Mutating a minibinder against a PadR family regulator

The target is a PadR family transcriptional regulator from Lactobacillales.

Target sequence: MGVPAKRILPYVILGIIEEHGQLSGKDITKEFTTDIGEFWKSSHSQIYPELRRMTTDYWLAVVPDPDNDKEIHYQLTTEGRRILNQWLQTPNQALPVSKDLFSLKMFFIKDQDDPRMAVLIENQRRLVEASLAHLNERKKRLFSSPQAIRESYGHYLILERAISRQQAQLQWLAGLTPPKKG

Starting binder: QLLEDFIEAFDEYYVKKKDAYFEEFEEILASENKDEEELEEILDKIEYLYYYYEKFQYYVQHYYQ

Here is the predicted structure of the unmutated complex.
């Protein structure tokens, strides 16, 4: 079980706003549909309630927009920036616990000759191959130059790690396909 | 009284509409060929809904000091 989403969502919002200076709730929601959404799943319906709580707690300030007075824009306060910096410096206490249907089903297949094991492994291989192809395409699109990498180094590292994990899983899966003898 | 009944009715309307808009948002986001114009439109509706809800909440707070 990972960190509760409610406790993490405010810090993600702080990070998004810090990167851009000021954003509306609409802009923040769009950020969760793109690159961050590939690595962190949040309930999008909680973004606006969270923005309200963060404003009440003085982590955010509402900023006037003279060109559009019907959008609410947010920027970090000094307190919000302090909290973001503290969160980035605070060590994580544990590795996340992964929930994985492939592993769970494999756990319940007891006999090494069970034909369901081979089916499970082959399906997993196809899924991992599709995921790896998706990740490689994202890398080509987002990080085709050294400058793009320098501008978003943390995102680059997360993507590289995801690719490496899928490659390692494919190698491991290839070692699991012993021939079945009837 | 009647003002308090209206405040509760508006809060219920907001929650119902917000849930419906985010349901629509999630449907657009999950579609095979995401339509960026539809996505932009639903996000605008959500922002507009929230803007007026916040204005209403601010007004209620100052009425009931």
């Amino acid at each position: 079980m990972g960190v509760p989403a409610k406790r993490i969502l405010p810090y993600v919002i702080l990070g998004i706003i810090e990167e851009h200076g000021q954003l509306s709730g609409k802009d923040i929601t769009k950020e969760f549909t793109t690159d961050i959404g590939e690595f962190w799943k949040s309930s999008h319906s909680q973004i606006y309630p969270e923005l309200r709580r963060m404003t009440t707690d003085y982590w955010l300030a509402v900023v006037p927009d003279p060109d559009n007075d019907k959008e609410i824009h947010y920027q970090l306060t000094t307190e919000g920036r302090r909290i973001l910096n503290q969160w980035l410096q605070t060590p994580n206490q544990a590795l996340p616990v992964s929930k994985d249907l492939f592993s769970l089903k494999m756990f319940f297949i007891k006999d090494q000759d069970d034909p369901r094991m081979a089916v499970l492994i082959e399906n997993q291989r196809r899924l991992v191959e599709a995921s790896l192809a998706h990740l490689n395409e994202r890398k080509k699109r987002l990080f085709s130059s050294p400058q793009a990498i320098r501008e978003s180094y943390g995102h680059y590292l997360i993507l590289e790690r995801a690719i490496s994990r899928q490659q390692a899983q494919l190698q491991w899966l290839a070692g699991l396909t012993p021939p079945k003898k009837g | 009284q009647l003002l308090e009944d209206f405040i509760e009715a508006f809060d219920e309307y907001y929650v119902k509409k917000k849930d419906a808009y985010f349901e629509e948002f999630e449907e657009i986001l999950a579609s095979e060929n995401k339509d960026e114009e539809e996505l932009e439109e639903i996000l605008d509706k959500i922002e507009y809904l929230y803007y007026y809800y916040e204005k209403f909440q601010y007004y209620v707070q100052h009425y009931y000091q």

All structures here were computed, and each effect comes from comparing predicted interfaces rather than from a measurement.

The first variant, E40N in the binder's second helix, was predicted to diminish binding. E40 had formed salt bridges with target K26 and K30, whereas asparagine kept only a hydrogen bond to K30. Binder E36 picked up a salt bridge to K30, but that apparently did not make up for removing the charge between the lysines.

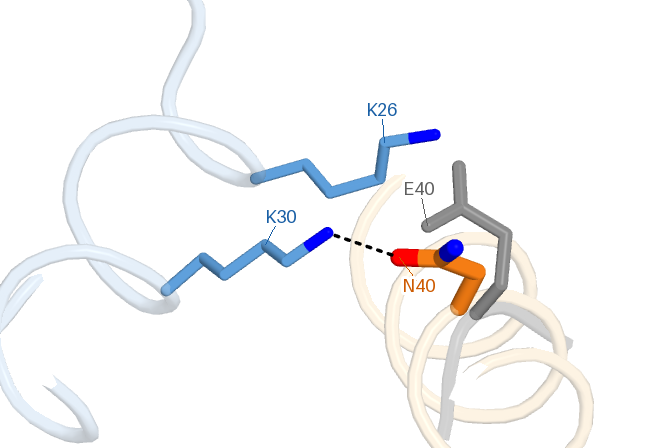
E40N beside target K26 and K30, with the old side chain in gray, the new one in orange and target residues in blue. Only one of the repeated predictions is pictured each time, with dashes for its possible hydrogen bonds; the description keeps to bonds found in a majority of the models.

With E47F, further along that helix, the design was much less likely to bind, by the model. The glutamate had hydrogen bonded to target Y48 and to the backbone of target K26 and I72. Phenylalanine cannot make those bonds and may be too bulky for the spot, and no reliable binding pose emerged.

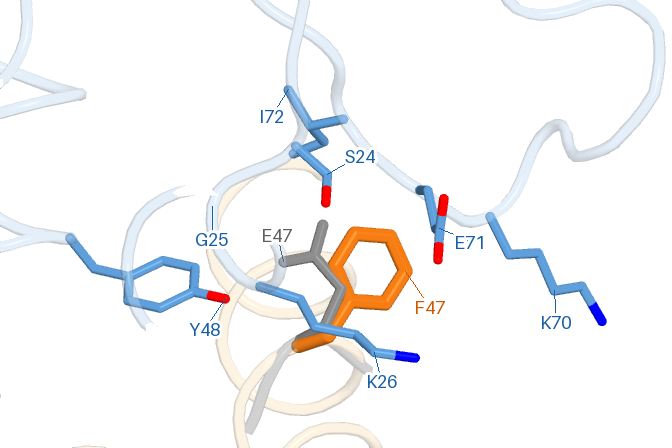
E47F overlaid on the baseline pose, near target K26, Y48, E71 and I72.

E40S plus Y48Q, both in the second helix, was predicted to bind far worse, and the model could not place the binder with confidence. Serine gave up the charge facing target K26 and K30, while the binder's Y48 had only grazed target K70. The lost charge probably contributed, though the two effects cannot be separated.

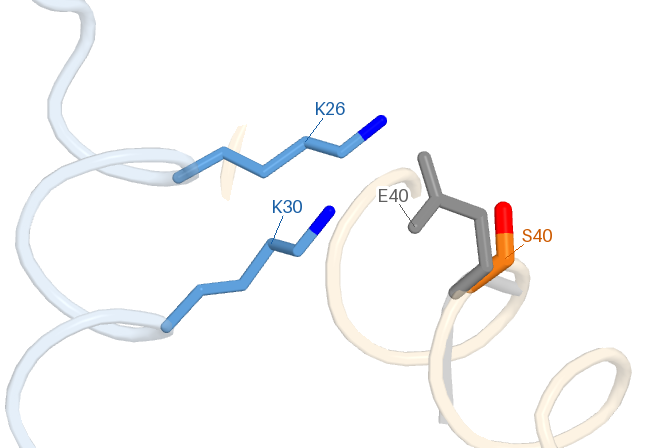
E40S overlaid on the baseline pose, with target K26 and K30.

The modelled interaction got much weaker with F25I and E54A, leaving no dependable pose. F25, in the binder's first helix, had rested against target T29, T33 and H44. E54, in the second, had touched target I72 and paired with R52. Both replacements were smaller, and either could have left a gap.

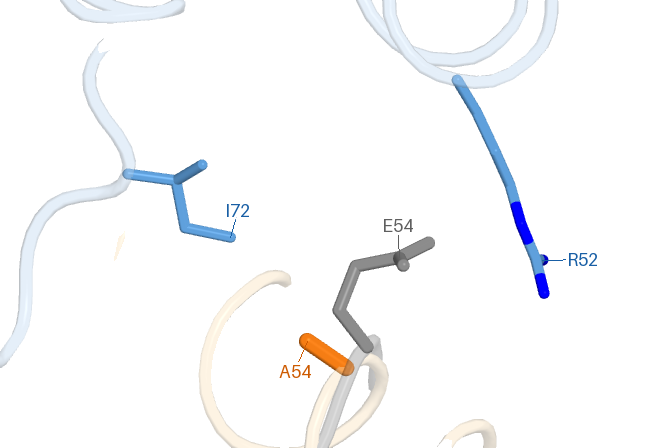
E54A overlaid on the baseline pose, with target R52 and I72.

Combining E26R in the first helix with Y50L in the second was predicted to diminish binding sharply. Binder E26 had hydrogen bonded to target H44, and Y50 had lain against target Y48 and I72. The variant reversed a charge and removed an aromatic ring at once, and its placement became uncertain.

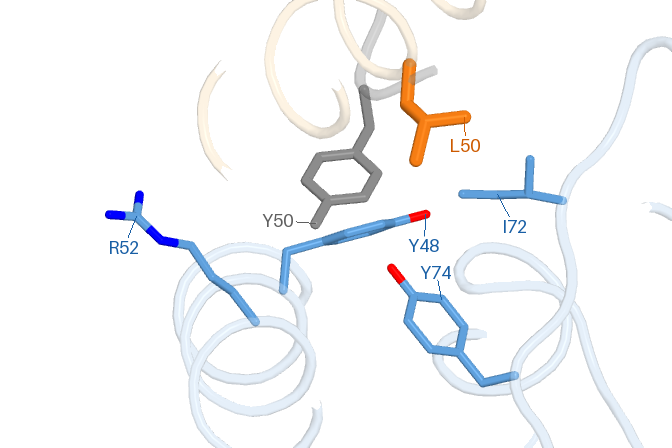
Y50L with target Y48, R52, I72 and Y74.

F22W with Q61K was predicted to boost binding, and this variant became the baseline. In the first helix, tryptophan kept the phenylalanine's contacts with target H44, S45 and Y48 and also reached T29. Position 61, late in the second helix, had no consistent target contact before or after. The larger ring is therefore the likelier cause, although it was not tested alone.

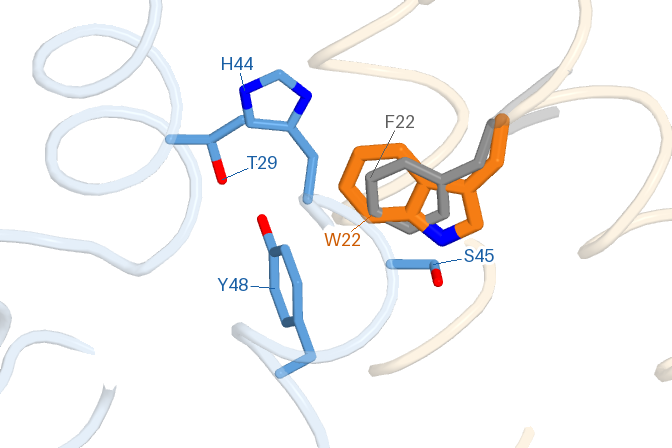
F22W with target T29, H44, S45 and Y48.

On that baseline, E26S with Y50L was predicted to bind far worse. Again no trustworthy pose was found after replacing the binder residues that met target H44 and Y48. Y50L was common to both variants, which makes it a suspect, but both also removed E26.

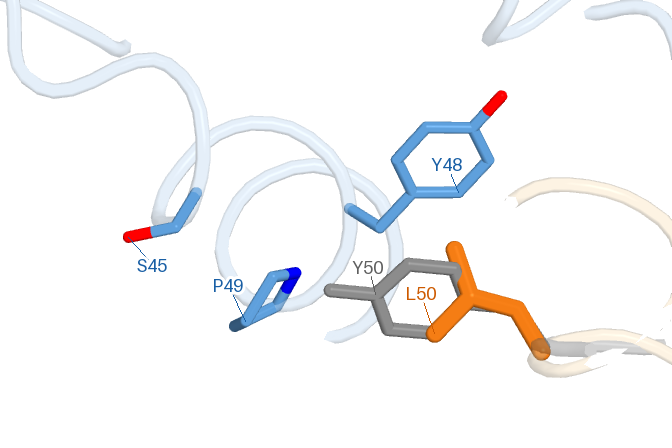
Y50L overlaid on the baseline pose, with target S45, Y48 and P49.

I46L, in the second helix, made the modelled interaction weaker. Isoleucine had leaned on target Y48, while leucine made no lasting contact with the target. The two are the same size, so the position of the branch probably decided whether the side chain met the ring.

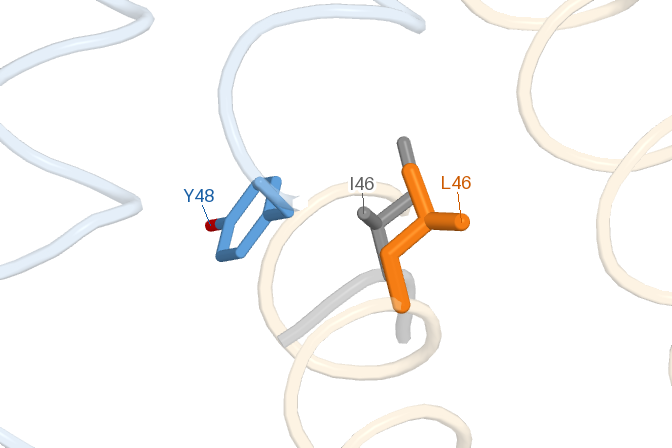
I46L next to target Y48.

The variant carrying F25W and E40K was less likely to bind, by the model. Tryptophan touched the same target residues as F25 had, namely T29, T33 and H44. The new lysine lost the salt bridges to target K26 and K30 and merely brushed K26. Positive charge facing those lysines is the more plausible cause, in line with E40N.

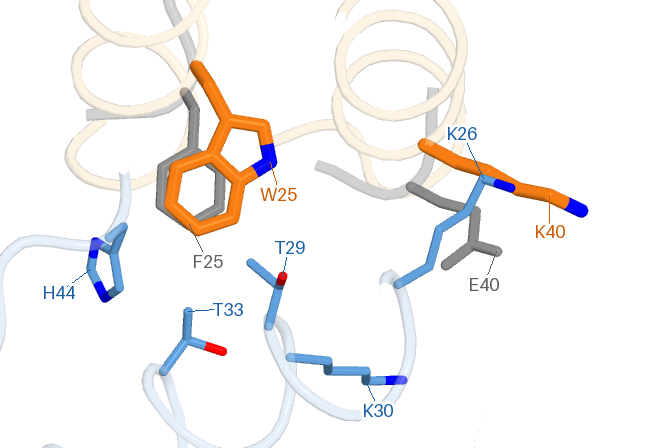
F25W and E40K with target K26, T29, K30, T33 and H44.

Predicted binding fell steeply with L43V and E47N, and the complex could no longer be modelled reliably. L43, in the binder's second helix, had nestled against target K26, T29 and K30. Valine has less reach, and asparagine at 47 lacks the charge that may strengthen hydrogen bonds to the target backbone. Either could have mattered.

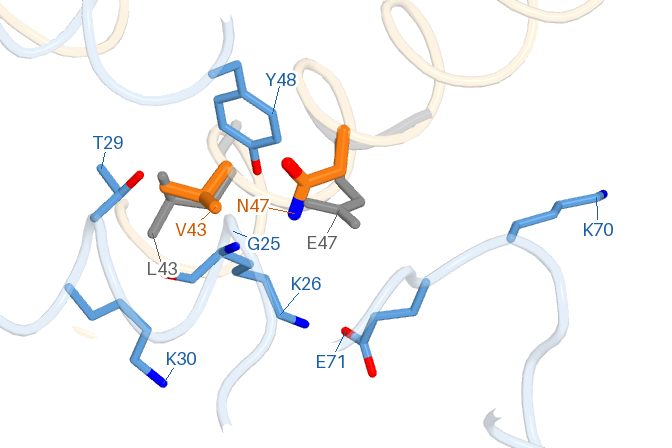
L43V and E47N overlaid on the baseline pose, with target K26, T29, K30 and Y48.

Y51V, in the second helix, was predicted to bind better and was carried forward. In the baseline, the tyrosine had touched only target K70, but valine contacted K70, E71 and I72. Binder D44 and E47 also came to rest against target K26. A compact side chain probably let the helix sit more snugly against this target loop.

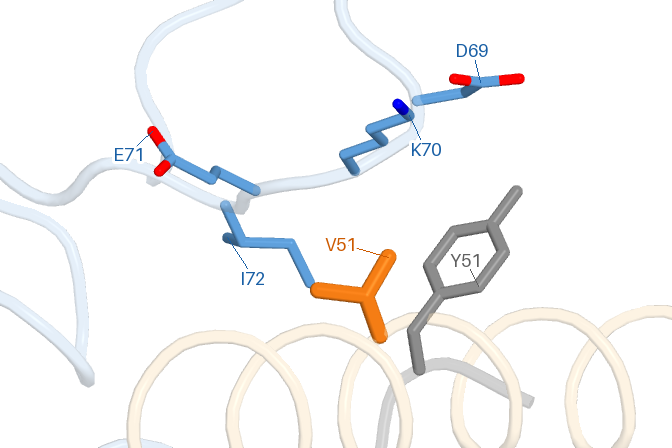
Y51V with target D69, K70, E71 and I72.

F25D together with L39R made the modelled interaction much weaker. Aspartate lost the ring's contacts with target T29 and T33 and hardly reached H44, and the neighboring hydrogen bond from binder E26 to H44 disappeared. In the second helix, R39 gained a hydrogen bond and closer contact with target T33, which leucine had only skimmed. Swapping a ring for a small charged group at 25 likely outweighed that gain.

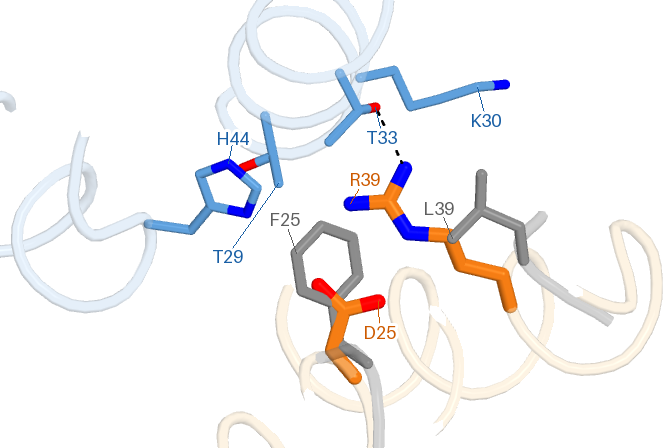
F25D and L39R with target T29, K30, T33 and H44.

Q1S left predicted binding essentially unchanged and was not kept. Neither residue at the binder's N-terminus made a consistent contact with the target.

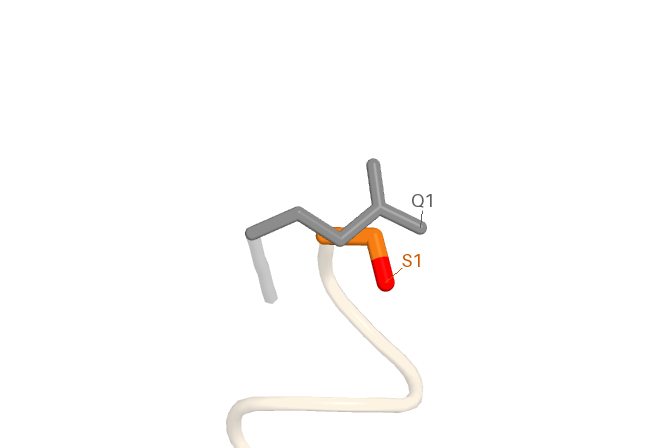
Q1S, with no target residue near enough to be drawn.

K55L, in the second helix, was predicted to diminish binding greatly. The lysine had donated a hydrogen bond to the backbone of target D69, and leucine found no stable contact. Binder D44 and E47 also lost their packing against target K26, and E47 lost it against E71. The lysine may have been holding the target loop against the helix.

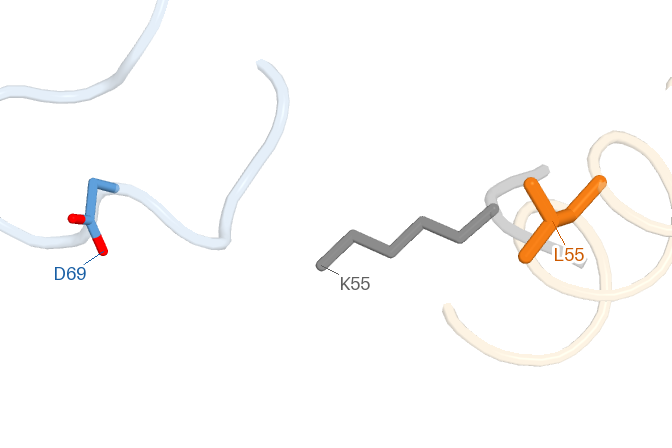
K55L with target D69.

E26D with E47K was far less likely to bind, by the model, and gave no credible pose. Aspartate shortened the side chain that had reached target H44. Lysine at 47 cannot accept hydrogen bonds from the target backbone and would bring positive charge close to target K26, so it is the stronger suspect.

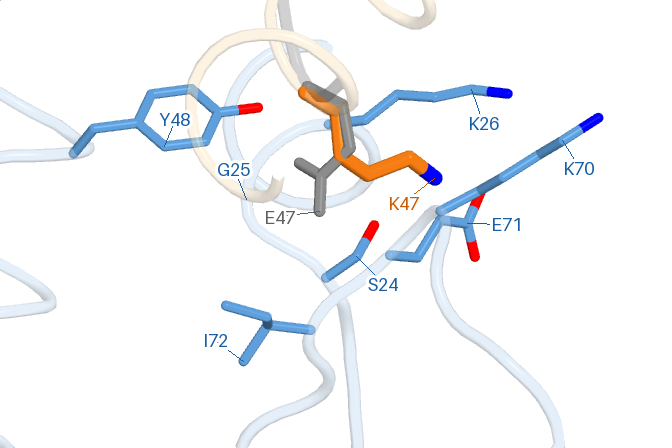
E47K overlaid on the baseline pose, near target K26, Y48, E71 and I72.

Pairing F25N with L43Y was predicted to bind much worse, with the binder's position left unresolved. Both original residues had helped cover the target helix running from K26 to T33. Asparagine offers little nonpolar surface and tyrosine may have crowded the leucine's spot, but neither change was isolated.

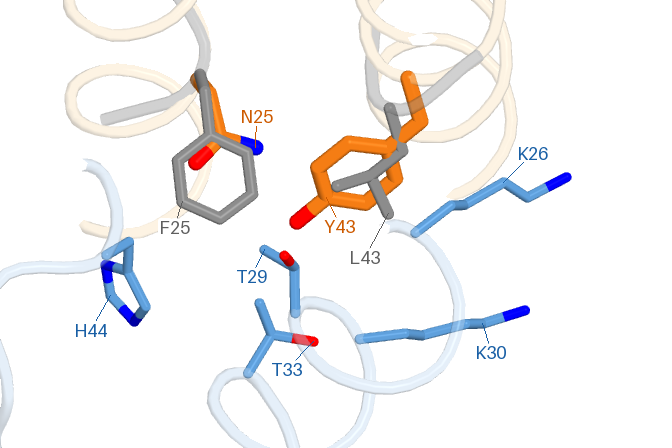
F25N and L43Y overlaid on the baseline pose, with target K26, T29, K30, T33 and H44.

With E40D and E47D, the modelled interaction stayed about as strong, and the baseline was retained. D40 preserved the salt bridges to target K26 and K30. D47 still hydrogen bonded to target Y48 and the K26 backbone, though it lost the bond to I72 and sat near the like-charged E71. This suggests that the carboxylate mattered more than chain length at both positions.

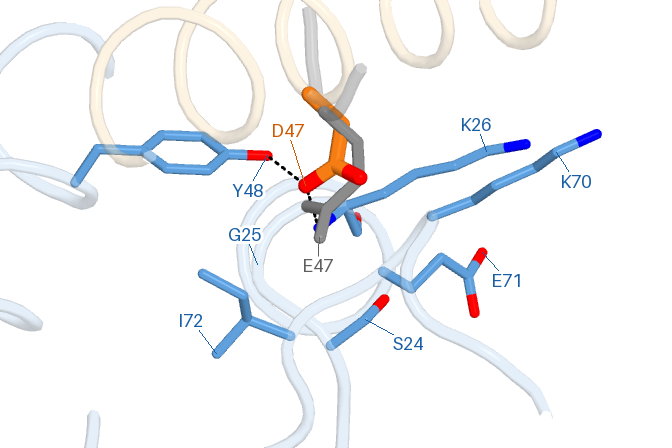
E47D with target K26, Y48, E71 and I72.

K18M with E54V was predicted to boost binding, and both mutations were kept. Position 18, in the first helix, had no regular target contact in either form. V54 exchanged the salt bridge to target R52 for nonpolar contact with I72, and binder Y50 regained its own contact with I72. That packing probably explains the gain, though K18M may have contributed. It also hints that the earlier F25I and E54A result was not simply due to losing the salt bridge.

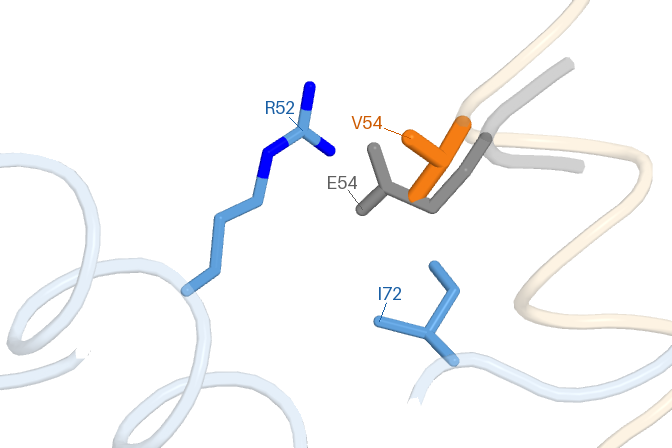
E54V with target R52 and I72.

That variant was the best overall, carrying K18M, F22W, Y51V, E54V and Q61K. It had a confidently modelled interface and was predicted to bind far better than the starting design.

Final binder: QLLEDFIEAFDEYYVKKMDAYWEEFEEILASENKDEEELEEILDKIEYLYVYYVKFQYYVKHYYQ

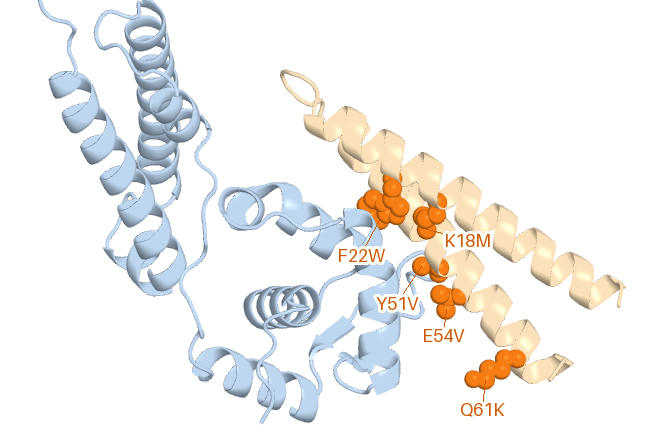
The final complex, with the target in pale blue, the binder in pale orange and the side chains that differ from the start as orange spheres.

For this target, the predictions favor acidic binder residues facing K26 and K30. That means glutamate or aspartate at 40, supported by D44, and a carboxylate at 47 to hydrogen bond with the target's K26 backbone and Y48. They also favor large aromatics at 22 and 25 over target T29 and H44, isoleucine at 46 against target Y48, compact valines at 51 and 54 beside target I72, and lysine at 55 for the D69 backbone. Binder E26, L43 and Y50 look worth keeping, although they were only ever changed alongside other mutations.

The predictions argue against neutral or positive residues at 40 and 47, small or polar replacements for F25, and leucine at 46 or 55. Around the target's K70 to I72 stretch, a close nonpolar fit appears to count for more than side-chain size or a salt bridge to nearby R52.